Researcher: The target is chain B of anaerobic dimethyl sulfoxide reductase from Haemophilus influenzae: MEQYGFYFDSERCTGCKTCELACKDYKDLGTEVNFRRIYEYTGGQWNQQADGCWHQNIFAYYMSISCNHCADPACTKVCPTGAMHKNADGFVIVNEEICIGCRYCHMACPYDAPQYDAQKGHMTKCDGCYSRVKSGQKPICVDACPLRALDFAPIDELRTKYGTQASIAPLPPTDITQPNLVVKPNKYARLSGDTSGFLGNPREV

The starting design is a 75-residue minibinder: PLSPEDRRKLVGILKHKMRQYGEIRPDPEMIKRLFWVIIAQYGVKNPEEAYKKAEELYKKGASAEEIVEAVEELQ

Predicted complex (target, then binder):
Amino acid sequence: MEQYGFYFDSERCTGCKTCELACKDYKDLGTEVNFRRIYEYTGGQWNQQADGCWHQNIFAYYMSISCNHCADPACTKVCPTGAMHKNADGFVIVNEEICIGCRYCHMACPYDAPQYDAQKGHMTKCDGCYSRVKSGQKPICVDACPLRALDFAPIDELRTKYGTQASIAPLPPTDITQPNLVVKPNKYARLSGDTSGFLGNPREV
Amino acid sequence: PLSPEDRRKLVGILKHKMRQYGEIRPDPEMIKRLFWVIIAQYGVKNPEEAYKKAEELYKKGASAEEIVEAVEELQ
Repeated sequence: MEQYGFYFDSERCTGCKTCELACKDYKDLGTEVNFRRIYEYTGGQWNQQADGCWHQNIFAYYMSISCNHCADPACTKVCPTGAMHKNADGFVIVNEEICIGCRYCHMACPYDAPQYDAQKGHMTKCDGCYSRVKSGQKPICVDACPLRALDFAPIDELRTKYGTQASIAPLPPTDITQPNLVVKPNKYARLSGDTSGFLGNPREV
Repeated sequence: PLSPEDRRKLVGILKHKMRQYGEIRPDPEMIKRLFWVIIAQYGVKNPEEAYKKAEELYKKGASAEEIVEAVEELQ
């Protein structure tokens, strides 16, 4: 199977969280577990001009992100039992039966994609909706997006169609894990490592 | 010991996470756990000594590179 990846259009996304909630419902996730998460990156300020009028250069944009099923995943390298692994079809998967719940994979992943399920005592994460994809469907998050800001396809097709940009702030540099991701940047997008903005929703991610 | 490529990636992870959990959404416990993950990668003889060194350097504002180098020297 060709390597699949996600496309995300930061210009279209409004931060509505429909993709996040669809994933939670489909995967029957607990309240504390989220696979797909929406990051709000924001910056700028209000300034009062000499005439007393207020001027603003406030910007905000969103990143919907889950596991990127990376070409060089940090999560597999730190797993002490081999529970976290990349399968023959190119999906990064957790074998929950041998996972000891140490959370090393979450800490090592620059996207924080692996999540701890406290009820079950093991790690879990986005599996790319592997069963849907094998049956010819798209991941539930892709189908659920009302603005068509997400896609999931062979990564080479996405790169040919949309280009090779794979990170904007607040995402990390791509050379750490080689994510299977394409991002269409918002018109206000800052580069990875930007310090002019901040995360507007730190408690939600 | 880690290959130069794996070392570079570990440094990149630490840089990103130190900013994320030290500045953007502070979480001192996550930072402590991250140091243990780094220490485990090098297999140092005295992990407690390595952890104390990493924590000391972090509190002094050391870079990710400096912290990894110090842990690496203790293996």

How does it sit?

Modeller: All structures and binding outcomes here are computed, not measured. The binder's first helix supplies most of the interface. Its Asp6, Arg8 and Lys9 form salt bridges with target Lys77, Asp175 and Asp72 respectively, while its Lys17, Gln20 and Tyr21 converge on target Asp112. The following loop reaches target Pro202, and the second helix covers target Val78, Tyr104 and Met107.

Researcher: What does R8K+R19K+Q20R+Q41M do?

Modeller: Predicted binding is essentially unchanged, so the starting design remains the running best. Binder Arg20 turns a hydrogen bond with target Asp112 into a salt bridge and reaches Tyr39, but lies near the target's positive Arg37. Binder position 8 loses its salt bridge, while 19 and 41 keep their contacts. Gains and losses may cancel.

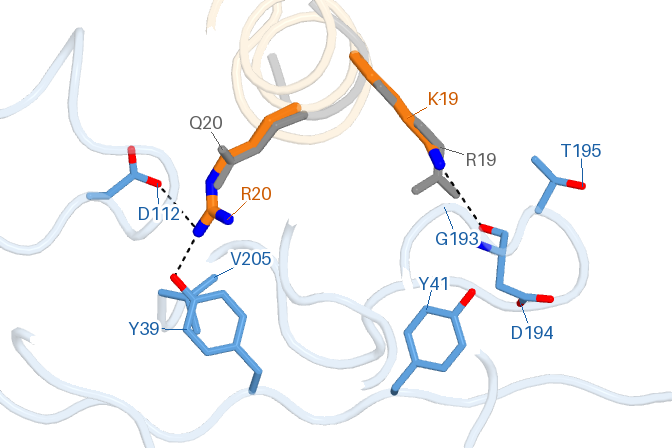
Q20R and R19K near target Tyr39, Asp112 and Asp194, with old side chains gray, new ones orange and target residues blue. In every panel, a dashed line is a polar contact in that particular model; the discussion ignores those that don't recur across predictions.

Researcher: And L34D, in the second helix?

Modeller: This candidate is predicted to bind more weakly. Binder Leu34 only grazes target Met107, whereas aspartate rests against it. Holding a charge against a nonpolar side chain probably costs favorable interactions with water.

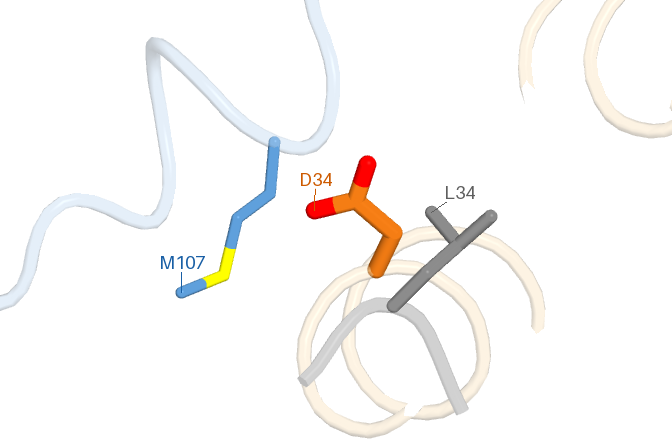
L34D beside target Met107.

Researcher: What about K17F, in the first helix?

Modeller: Predicted binding is far weaker. Binder Lys17 pairs with target Asp112 and hydrogen-bonds to the backbone of His106, Met107 and Cys109. Phenylalanine can do neither, which likely explains the drop, although this candidate cannot be placed reliably enough to read new contacts.

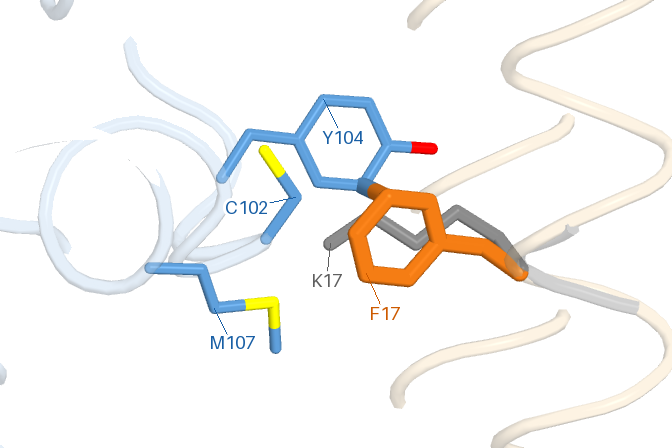
K17F near target Cys102, Tyr104 and Met107, with the old binder laid onto the new pose.

Researcher: How does D6Q fare?

Modeller: It is expected to bind more weakly. Binder Asp6 loses its salt bridge to target Lys77, and the neutral glutamine finds no lasting partner. That suggests the charge pair helps secure the beginning of the helix.

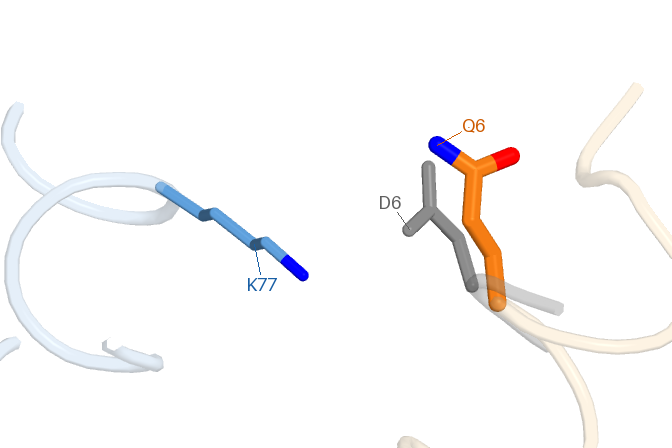
D6Q beside target Lys77.

Researcher: What happens with R8K+Q20R+M30I+A54I?

Modeller: The prediction is that it probably binds more weakly. Binder Arg20 again pairs with target Asp112 close to Arg37, and binder Lys8 fails to hold Asp175. Binder Ile30 largely withdraws from target Met107, while position 54, in the third helix, stays out of steady contact. No single substitution can be blamed.

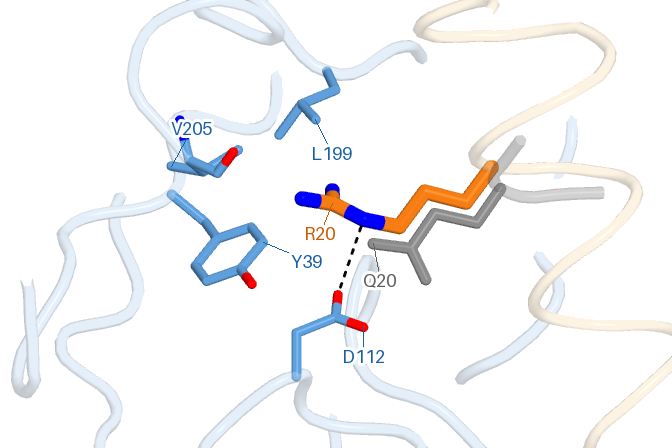
Q20R among target Tyr39, Asp112, Leu199 and Val205.

Researcher: And R19F?

Modeller: This candidate is predicted to bind more tightly and becomes the running best. Binder Arg19 hydrogen-bonds to the backbone of target Asp194; phenylalanine instead lies along Gly193, Asp194 and Thr195. A flat ring can pack against even a polar loop, and that broader contact seems worth more than the hydrogen bond.

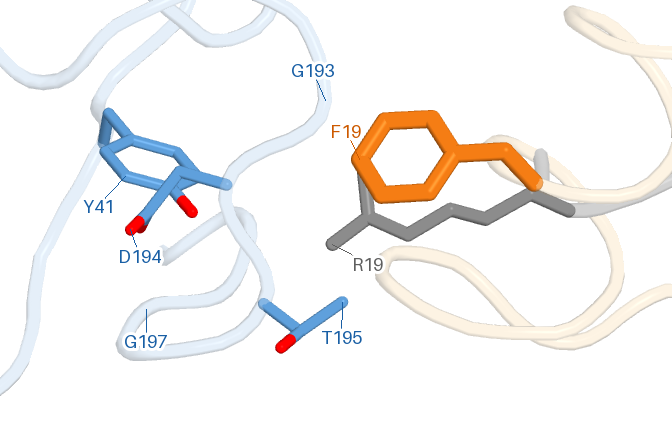
R19F beside target Gly193, Asp194 and Thr195.

Researcher: With Phe19 in place, what does G12A+I13L+E23I+M30R do?

Modeller: Modelled binding tightens, and all four substitutions carry forward. Binder Ala12 gains a methyl group that meets target Ile176, while Leu13 keeps its position's contact with target Ala108 and trades Ile176 for Pro110. Alanine also generally favors a helix more than glycine does. Binder Ile23 and Arg30 make little or no contact, so the first two changes are plausible contributors, but neither is isolated.

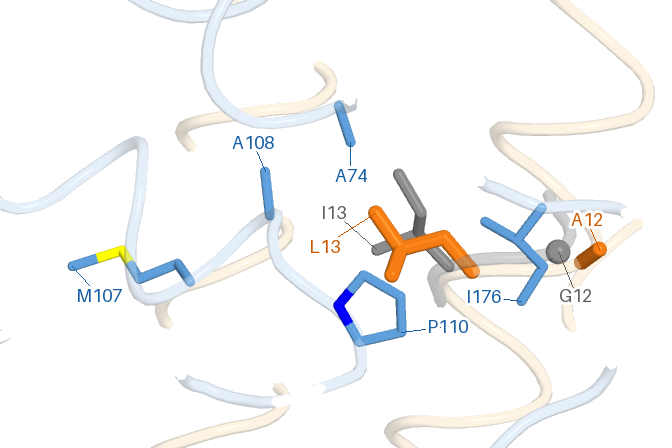
I13L and G12A near target Ala108, Pro110 and Ile176.

Researcher: What about H16M, a turn further along?

Modeller: It is predicted to bind far more weakly. Binder His16 rests on target Pro172; methionine keeps that contact and adds Pro110. Binder Lys9 and Arg25 lose some packing, but the contacts do not clearly explain so large a drop.

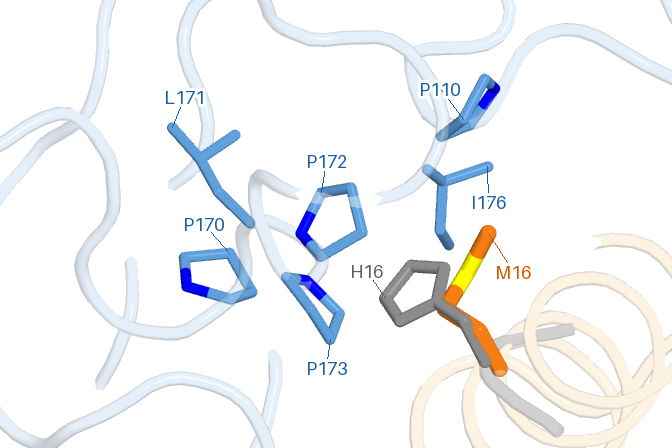
H16M among target Pro110, Pro172 and neighboring residues.

Researcher: And R25F, in the binder's loop?

Modeller: Weaker binding is predicted. In the running best, Arg25 lies against target Leu199, Pro202 and Val205 and hydrogen-bonds to the backbone of the latter two. Phenylalanine retains packing with Leu199 and Pro202 but cannot donate those bonds, which may be the cost.

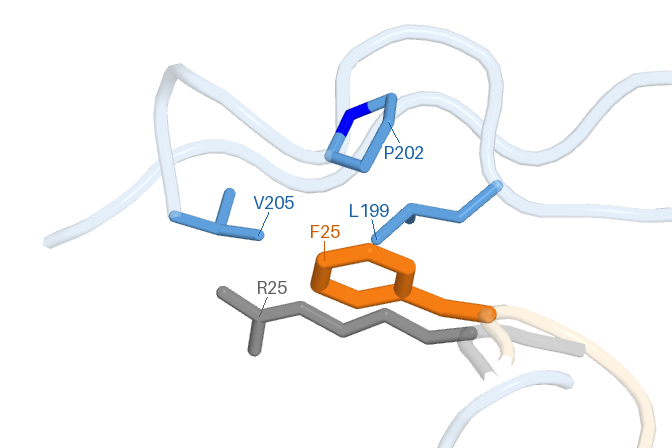
R25F beside target Leu199, Pro202 and Val205.

Researcher: How does A12I compare?

Modeller: It is expected to bind far more weakly. Binder Ile12 keeps alanine's contact with target Ile176 and adds Pro173, yet the distant binder Arg25 loses packing against target Leu199 and Val205. The branched side chain may shift how the whole helix sits.

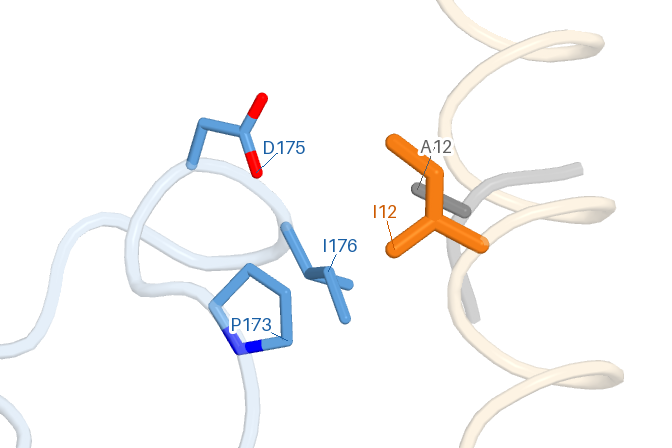
A12I near target Pro173, Asp175 and Ile176.

Researcher: What comes of A12W+K17F+I24W+W36Y?

Modeller: Computed binding is much weaker, and no dependable arrangement emerges. In the running best, binder Ala12 meets target Ile176, Lys17 pairs with target Asp112, Ile24 touches target Phe198, and Trp36 only skims target Tyr104. Losing Lys17 could be enough, given K17F alone, but the other substitutions may contribute.

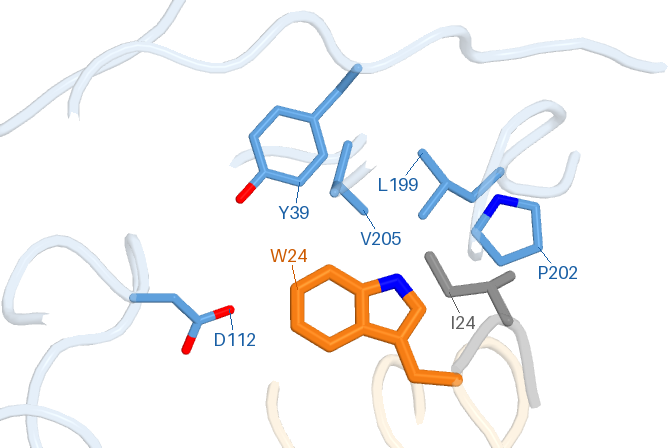
I24W near target Tyr39, Leu199 and Pro202, with the old binder laid onto the new pose.

Researcher: And R25W?

Modeller: This candidate is predicted to bind more weakly. Tryptophan preserves packing with target Leu199, Pro202 and Val205, but arginine's backbone hydrogen bonds disappear. Both aromatic replacements therefore suggest that covering this patch does not make up for the polar contacts.

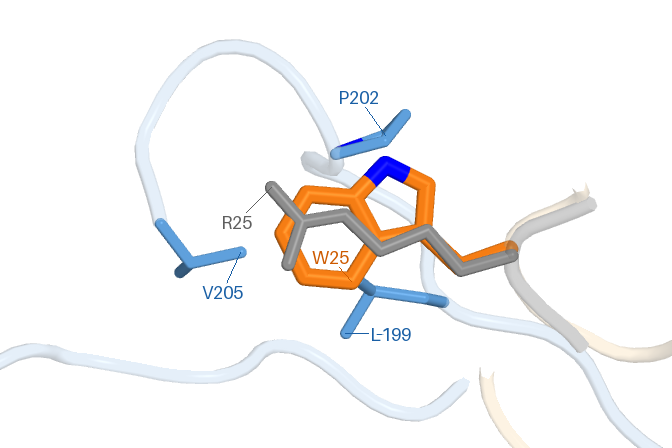
R25W beside target Leu199, Pro202 and Val205.

Researcher: What about K9L+L13F+I24G+R30L?

Modeller: Predicted binding weakens sharply. Binder Leu9 touches target Asp175 and Ile176 but gives up the salt bridge to Asp72. Binder Phe13 adds contact with target Ile176, Gly24 loses target Phe198, and Leu30 hardly engages. The salt bridge from binder Asp6 and the hydrogen bond from Tyr21 also vanish. Lost polar pairing may outweigh the new packing, though the substitutions cannot be separated.

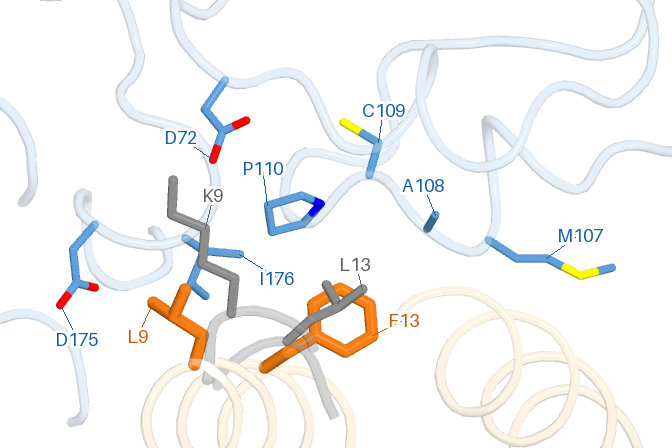
L13F and K9L near target Asp72, Ala108, Pro110, Asp175 and Ile176.

Researcher: How does A12F fare?

Modeller: It is modelled to bind far more weakly. The ring reaches target Asp175 as well as alanine's partner Ile176, while binder Lys9 loses its contact with Ile176. Together with A12I, this suggests that position 12 has room for only a small side chain.

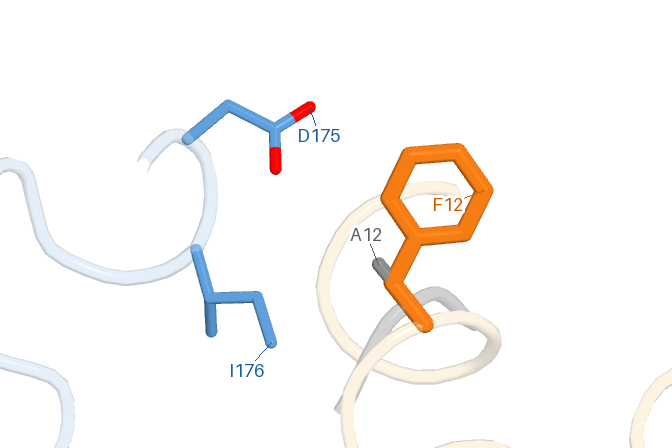
A12F beside target Asp175 and Ile176.

Researcher: And Q20F?

Modeller: Tighter binding is predicted, making this the running best. Binder position 20 gives up its hydrogen bond to target Asp112 and nestles against Tyr39, Pro170 and Leu199. The ring likely suits this largely nonpolar patch and, unlike arginine, brings no positive charge near target Arg37. Binder Lys17 and Tyr21 still engage Asp112.

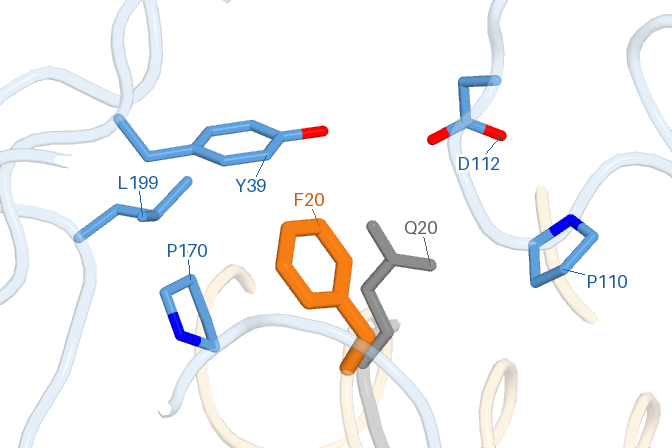
Q20F among target Tyr39, Asp112, Pro170 and Leu199.

Researcher: Which design is best overall?

Modeller: The one carrying G12A+I13L+R19F+Q20F+E23I+M30R, which has a confidently modelled interface and is predicted to bind far more tightly than the start: PLSPEDRRKLVALLKHKMFFYGIIRPDPERIKRLFWVIIAQYGVKNPEEAYKKAEELYKKGASAEEIVEAVEELQ

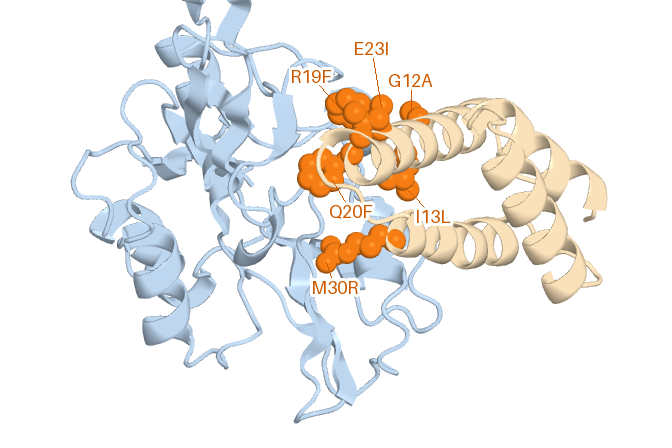
The final complex, with the target pale blue, the binder pale orange and side chains that differ from the start as orange spheres.

Researcher: What does this target want from a binder?

Modeller: The predictions favor a first helix that combines polar anchors with well-placed rings. On the binder, that means Lys17 for target Asp112 and the nearby backbone, and Asp6 for target Lys77. Binder Arg8 and Lys9 also form salt bridges, although neither is changed alone. Phenylalanine is favored at 19, along the target loop from Gly193 to Thr195, and at 20, against target Tyr39, Pro170 and Leu199.

They also favor a small residue at binder position 12, histidine at 16, and arginine at 25 for packing and backbone hydrogen bonding. Binder Leu13, Ile24, Leu34 and Val37 supply further nonpolar contact. They disfavor bulk at 12, methionine at 16, aromatic replacements at 17 or 25, and aspartate at 34, even where the new side chain touches more of the target.